Designing a minibinder against a bacterial DUF4440 domain-containing protein

The target is a DUF4440 domain-containing protein from bacteria.

Target sequence: MKKAFCMALLLLSSSCFAQSTDVKAVTDAVESMRQAMLSGEKSSLEKVGTPSLSYGHSSGRIENNAEFVDAIVTGKSQFKTLNLNDQTVQIDGDVAIVRHILEAKTNDSGKPGEVKIGVMLVMKKDSAGDWKLLARQAYKLPQ

Starting binder sequence: SENYTFDEQQRMLYEMLPYSGPLQRKLIYETLEQIRKVRTGENATPAGIAKARDSFQHHKNVYERY

Backbone model:
Amino acid sequence: MKKAFCMALLLLSSSCFAQSTDVKAVTDAVESMRQAMLSGEKSSLEKVGTPSLSYGHSSGRIENNAEFVDAIVTGKSQFKTLNLNDQTVQIDGDVAIVRHILEAKTNDSGKPGEVKIGVMLVMKKDSAGDWKLLARQAYKLPQ
Amino acid sequence: SENYTFDEQQRMLYEMLPYSGPLQRKLIYETLEQIRKVRTGENATPAGIAKARDSFQHHKNVYERY
Repeated sequence: MKKAFCMALLLLSSSCFAQSTDVKAVTDAVESMRQAMLSGEKSSLEKVGTPSLSYGHSSGRIENNAEFVDAIVTGKSQFKTLNLNDQTVQIDGDVAIVRHILEAKTNDSGKPGEVKIGVMLVMKKDSAGDWKLLARQAYKLPQ
Repeated sequence: SENYTFDEQQRMLYEMLPYSGPLQRKLIYETLEQIRKVRTGENATPAGIAKARDSFQHHKNVYERY
């Protein structure tokens, strides 16, 4: 009974540690995405998503991976500040649901602006153990 | 595809306001004023009309891109 209890406890501890490690890995991947979007650096942006990325805007427009990268690299979408507030991370195996409120100062095509929107991310752990953006959907928030 | 009447432009700009922060609202109100000046003849030159249209299109693009 004590040996079986200790093994069950070790299994629970290992599962808790793996979940904690995954939350940190997802949080770090989201931070890398935020930095890539701020920088507008093509090579950094190309590391963000899966090849099948579905990137939804609050208007209902949906971009694939290449379109997402192009919009930022060309300055059609340009962030001067980018804050991801009230972030939550929910792990379910090799999938994570991330939610946050995006607040940004923008400079799209050289014209200043600002945006505040809700966001849901679907992150997926790939075969190398790296968390990638599988899907993003933004939605309008009353101000 | 980019041919909105001034009535449509003004209605669309007003619809953006509840979803816009203080800076974005200020910029939207500036565009609404540009449109009003064109419509009243105050700035109804080709340059004034183009500027109002370009400003409206920018707001539409921003509103749709995020």

Every structure and every effect described here is a computed prediction, not a measurement.

1. Our reference, the best design so far, is at first the starting binder. Its H58, in helix 3, rests against target K111, while its Y63 lies against target K140 and makes a backbone hydrogen bond to it. Does the H58D/Y63F variant bind the target more tightly in the prediction than the reference does? Result: No, it is predicted to bind less tightly. The variant cannot be placed reliably on the target, so no contacts explain the loss, and neither replacement can be singled out.

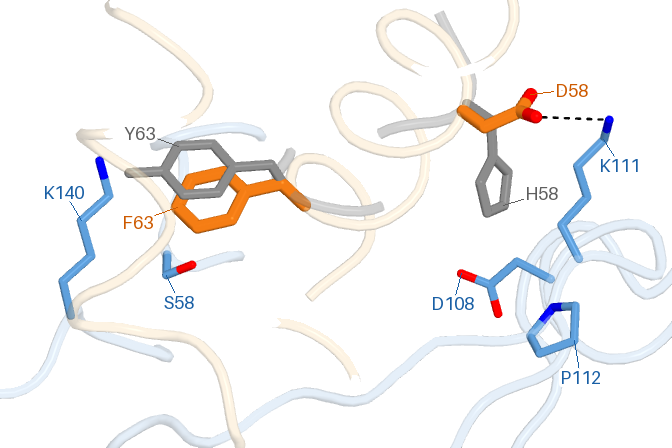
Binder replacements H58D/Y63F near target S58, D108, K111, P112 and K140, with old side chains in gray, new ones in orange and target residues in blue. Throughout, dashed lines are the polar contacts of just the one model drawn; the description keeps to bonds found in a majority of the models.

2. Binder V38, in helix 2, has no lasting contact with the target, whereas H58 and Y63 each meet a target lysine. Say we engineer V38I/H58D/Y63F into the reference. Gain, loss, or no real change in predicted binding? Result: A predicted loss. Again no dependable complex emerges. We learn only that a slightly larger side chain at position 38 does not rescue the other two replacements.

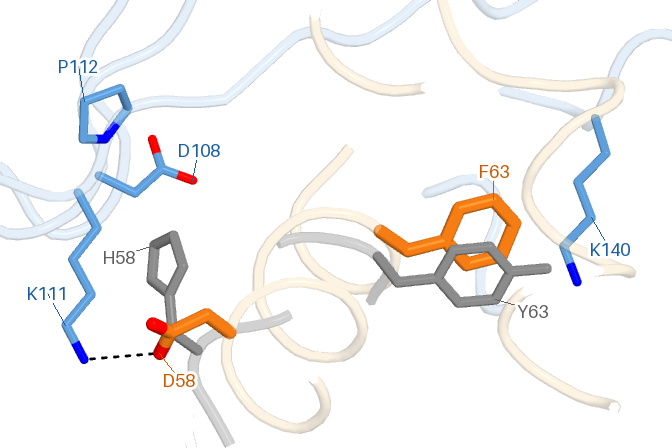
Binder replacements H58D/Y63F beside target D108, K111, P112 and K140.

3. The binder's last residue, Y66, nestles against target F79, T106, D108 and V115. Its side chain hydrogen-bonds to target S77 and D108, and its backbone to S58 and R136. What happens to predicted binding if we go with H58F/Y66Q, also changing the histidine beside target K111? Result: Computed binding gets weaker. The binder's position is uncertain. Glutamine may lack the broad surface that an aromatic ring offers this site, but the change at 58 could also be responsible.

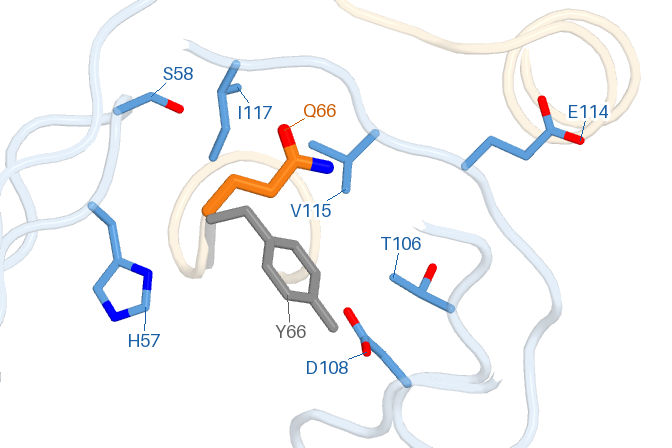
Binder replacement Y66Q among target H57, S58, T106, D108 and V115.

4. Binder L27, in helix 2, grazes target P112 and G113; V62, in helix 3, just reaches target D108; and Y63 leans on target K140. Which better describes the L27K/V62I/Y63F variant: a stronger predicted binder than the reference, or a weaker one? Result: A weaker one, as modelled. There is no trustworthy arrangement from which to read a cause. Y63F, which removes a hydroxyl group, is shared with designs 1 and 2, but it always has company, so it is only a suspect.

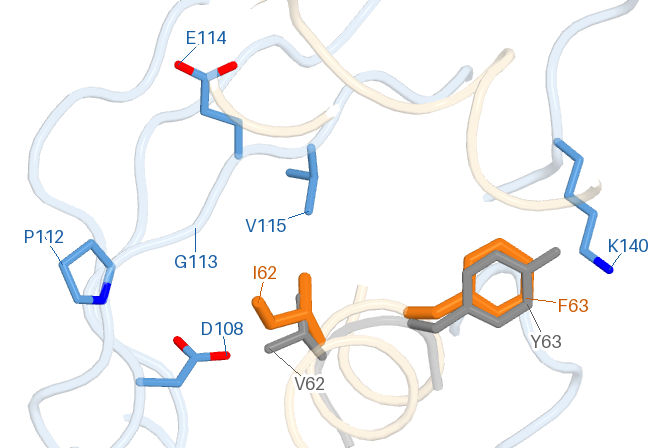
Binder replacements V62I/Y63F with target D108, G113, E114, V115 and K140.

5. Binder V62 makes only glancing contact with target D108, while Y66 spreads over target F79, T106, D108 and V115. Is the V62H/Y66N variant expected to bind more tightly than the reference? Result: Yes, it is predicted to bind far more tightly, and it becomes the reference. H62 sits against target T106 and G113 and hydrogen-bonds to D108 and the E114 backbone. N66 gives up target F79 but still reaches S58, D108 and V115. The histidine's new bonds plausibly outweigh the lost ring, although the two replacements arrive together and share the credit.

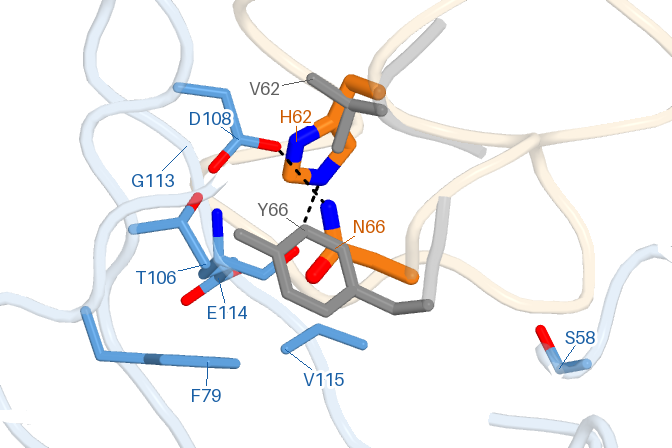
Binder replacements V62H/Y66N near target S58, F79, T106, D108, G113, E114 and V115.

6. Binder H62 now links target D108 to the E114 backbone, and N66 touches target S58, D108 and V115. Say we build H62R/N66Y into the binder. Gain, loss, or no real change in modelled binding? Result: A large predicted loss. Yet R62 forms a salt bridge with target D108 and hydrogen-bonds to T106 and the E114 backbone, and Y66 recovers target F79. These contacts do not explain the outcome. Perhaps two bulky side chains are hard to accommodate together around target D108.

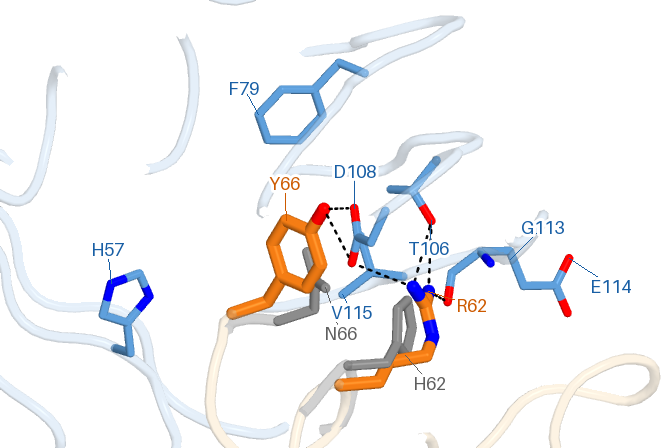
Binder replacements H62R/N66Y with target F79, T106, D108, G113, E114 and V115.

7. Besides making hydrogen bonds, binder H62 lies against target T106 and G113. What happens to computed binding if we go with H62N alone? Result: Predicted binding gets much weaker. The binder no longer settles convincingly on the target. Asparagine can also donate and accept hydrogen bonds, but it is shorter and has no ring, so this reference probably depends on the reach and shape of histidine.

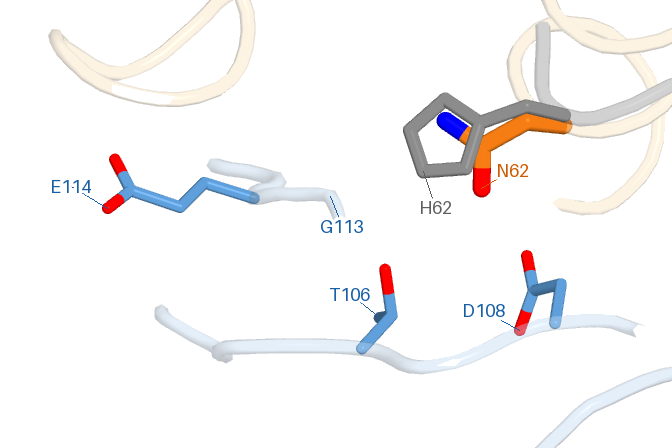
Binder replacement H62N beside target T106, D108, G113 and E114.

8. In helix 2, binder Q24 lies along target E114 and hydrogen-bonds with it, including to its backbone, while R25 brushes target Q143. Which better describes Q24R/R25Q in the prediction: a stronger binder than the reference, or a weaker one? Result: A far weaker predicted binder. Its placement is too uncertain to show new contacts. The swap preserves net charge, which suggests that location matters, possibly because arginine cannot reproduce the glutamine's fit against target E114.

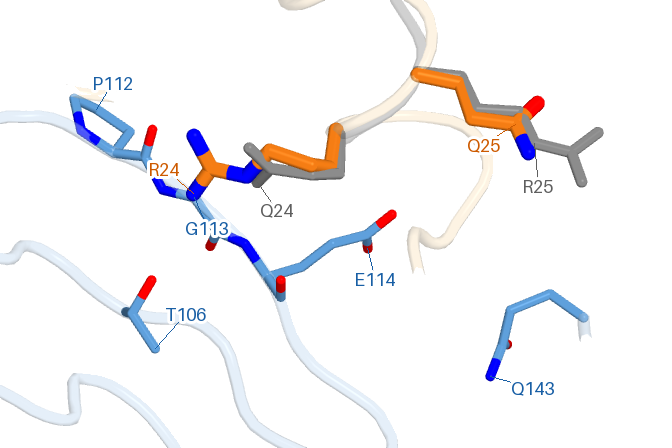
Binder replacements Q24R/R25Q, overlaid on the reference's pose, with target T106, P112, G113, E114 and Q143.

9. Binder G21, in the loop before helix 2, only skims target E114 and Q143. Q34 has no stable partner on the target, and N66 meets target S58, D108 and V115. Does G21P/Q34E/N66Y bind more tightly than the reference, as computed? Result: Yes, far more tightly in the prediction, and all three replacements pass into the new reference. P21 presses against the target strand at E114, V115 and K116, while E34 forms no lasting contact. Y66 regains target F79 and T106, and binder H62 trades its hydrogen bond with target D108 for one with T106. Proline is a likely contributor, since it adds nonpolar surface and stiffens a loop, but it is not tested alone.

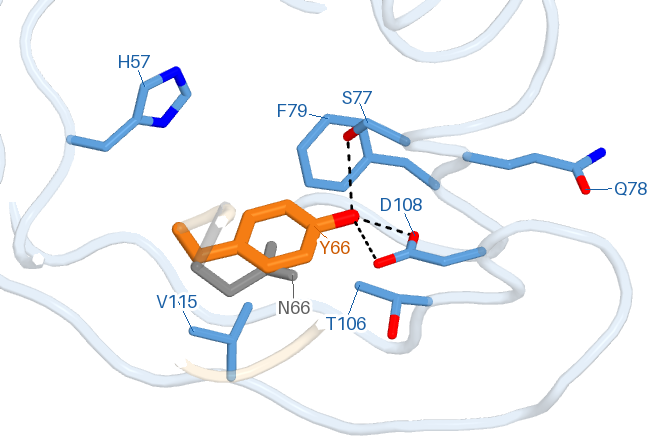
Binder replacement N66Y among target H57, S77, Q78, F79, T106, D108 and V115.

10. In this reference, binder H62 is left with a hydrogen bond to target T106. Say we engineer H62V, restoring the starting residue. Gain, loss, or no real change in expected binding? Result: A predicted gain, and this design becomes the reference. V62 only grazes target D108, E114 and V115. Elsewhere, binder H58 gains a hydrogen bond to the target P112 backbone, and Y66 shifts its backbone bonding from target S58 to H57. A compact valine may let its neighbours settle better. Histidine seems valuable alongside N66 in design 7, so the preference at 62 appears to depend on the rest of the binder.

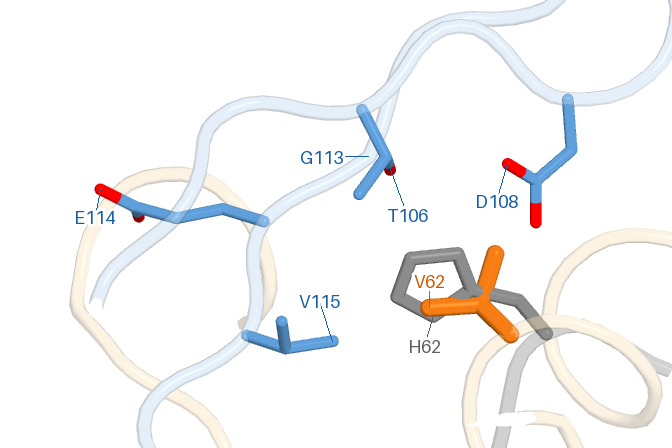
Binder replacement H62V near target T106, D108, G113, E114 and V115.

11. At the end of helix 3, binder V62 touches the target lightly, Y63 holds target K140, and E64 rests on target S59 with a backbone hydrogen bond. What happens to predicted binding if we go with V62M/Y63Q/E64W? Result: Modelled binding gets weaker. M62 meets target G113, and W64 reaches target R61 while keeping the backbone bond to S59. Q63, however, scarcely contacts target S59 and K140. Losing the aromatic ring against the lysine's long carbon chain may cost more than the new contacts repay, though any of the three replacements could contribute.

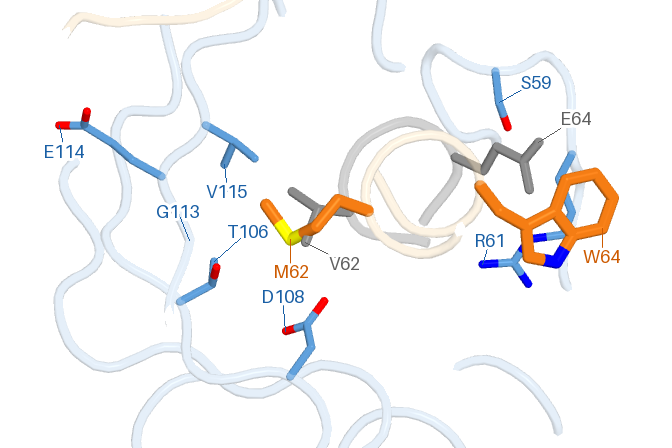
Binder replacements V62M/E64W with target S59, R61, T106, D108 and G113.

12. Binder P22 brushes target E114, H58 engages target K111 and P112, and Y66 fills the site lined by target S77, F79, T106, D108 and V115. Which better describes P22N/H58L/Y66L as modelled: a stronger binder than the reference, or a weaker one? Result: A much weaker one, by prediction. No reliable complex is found. Leucine cannot make the side-chain hydrogen bonds of either histidine or tyrosine, which is a plausible cause, but the loss of proline at the start of helix 2 may matter too.

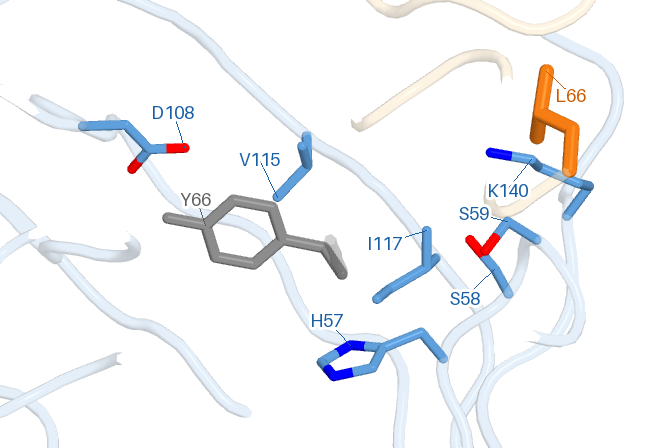
Binder replacement Y66L, overlaid on the reference's pose, with target H57, S58, S59, D108, V115 and I117.

13. Binder S20, in the loop beside P21, makes only faint contact with target Q143. Is the S20N variant predicted to bind more tightly than the reference? Result: No, it is expected to bind far less tightly. N20 just skims target E114 and Q143, which hardly explains so large an effect. Nearby, binder L23 loses contact with target K105, so the replacement may disturb how the loop and the start of helix 2 sit.

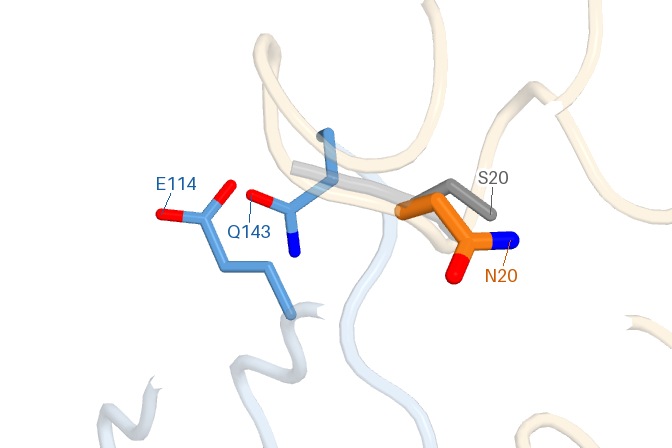
Binder replacement S20N beside target E114 and Q143.

14. Binder Y14, in helix 1, has no persistent target contact. L27 leans on target P112, and H58 lies against target K111 while hydrogen-bonding to the P112 backbone. Say we introduce Y14K/L27Q/H58D. Gain, loss, or no real change in computed binding? Result: A large predicted loss. K14 finds no steady partner, Q27 hydrogen-bonds to the target P112 backbone, and D58 forms a salt bridge with target K111. Meanwhile binder P21, L23 and Q24 lose their packing against target K116, K105 and E114, respectively. The new polar contacts apparently fail to make up for that looser fit.

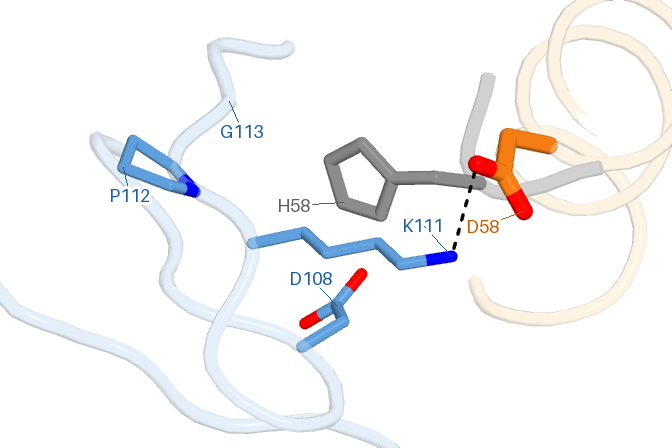
Binder replacement H58D near target D108, K111, P112 and G113.

15. Now leave binder Y14 and L27 in place and change only the histidine that contacts target K111 and P112. What happens to modelled binding if we go with H58D? Result: Predicted binding gets much weaker. D58 again pairs with target K111, but the bond to the P112 backbone is gone. Binder L23 also loses target K105, and Y66 loses S77 and Q78. This replacement is harmful by itself, perhaps because a charged aspartate cannot donate a hydrogen bond to a backbone carbonyl, and a surface salt bridge often repays little of the cost of shedding water.

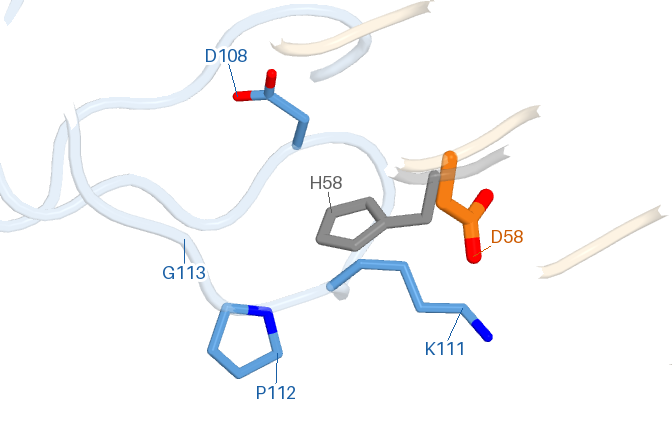
The single binder replacement H58D with target D108, K111, P112 and G113.

16. Glutamate carries the same charge as aspartate on a longer side chain, and here it replaces binder H58 next to target K111 and P112. Which better describes the H58E variant: a stronger predicted binder than the reference, or a weaker one? Result: A far weaker one, as computed. E58 lies against target K111 with neither a salt bridge nor the bond to P112, and binder L23 again loses target K105. Both acids fare badly, which suggests that histidine's ring and hydrogen bond matter more here than opposing the lysine's charge.

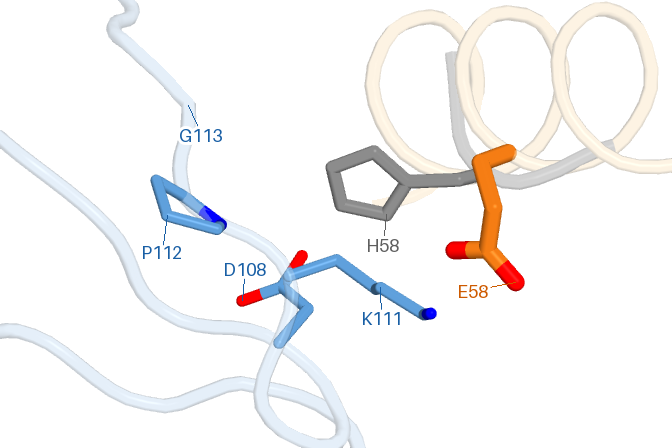
Binder replacement H58E beside target D108, K111, P112 and G113.

The best design overall is design 10, which is predicted to bind far better than the starting binder. Positions 62 and 66 have returned to their original residues, so it differs from the start only by G21P/Q34E. Proline is the likelier source of the gain because it contacts the target directly, although the two are never separated.

Final binder sequence: SENYTFDEQQRMLYEMLPYSPPLQRKLIYETLEEIRKVRTGENATPAGIAKARDSFQHHKNVYERY

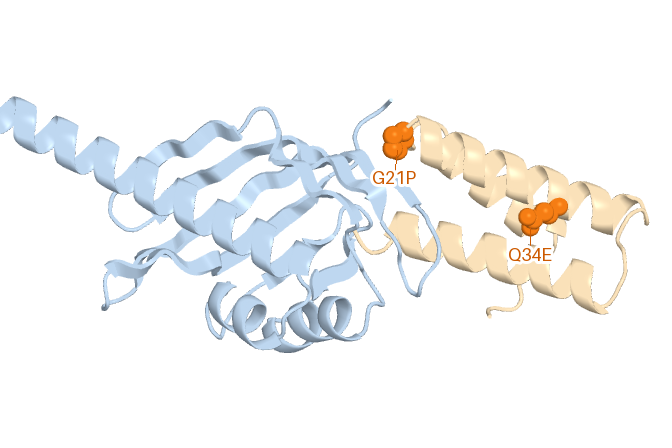
The whole final complex, with the target in pale blue, the binder in pale orange and the side chains that differ from the start as orange spheres.

So what does this target want from a binder? The predictions favor two contact regions. In the first, binder P18 bonds backbone to backbone with target Q143, and Y19 covers target K140, L141 and P142. A rigid proline at 21, a leucine at 23 and a hydrogen-bonding glutamine at 24 then gather around the target strand at E114, with nonpolar L27 against target P112. Of these, the roles of binder P18, Y19 and L23 rest on modelled contacts alone.

In the second region, the predictions favor histidine at 58 for target K111 and the P112 backbone, tyrosine at 63 against target K140, and the backbone of 64 and 65 bonded to target S59 and H57. At 66 they favor a tyrosine that lies against target F79 and V115 and hydrogen-bonds to D108, accompanied by a compact valine at 62. Histidine at 62 with asparagine at 66 is an alternative that also improves on the start.

The predictions disfavor an acid at 58, asparagine at 20, and asparagine in place of H62 when 66 is also asparagine. With less certainty, because the replacements come in groups, they also disfavor swapping Q24 and R25, replacing Y63, arginine at 62, and glutamine or leucine at 66. A new salt bridge is not enough reason to keep a replacement, since every design here that shows one is predicted to bind worse than its reference.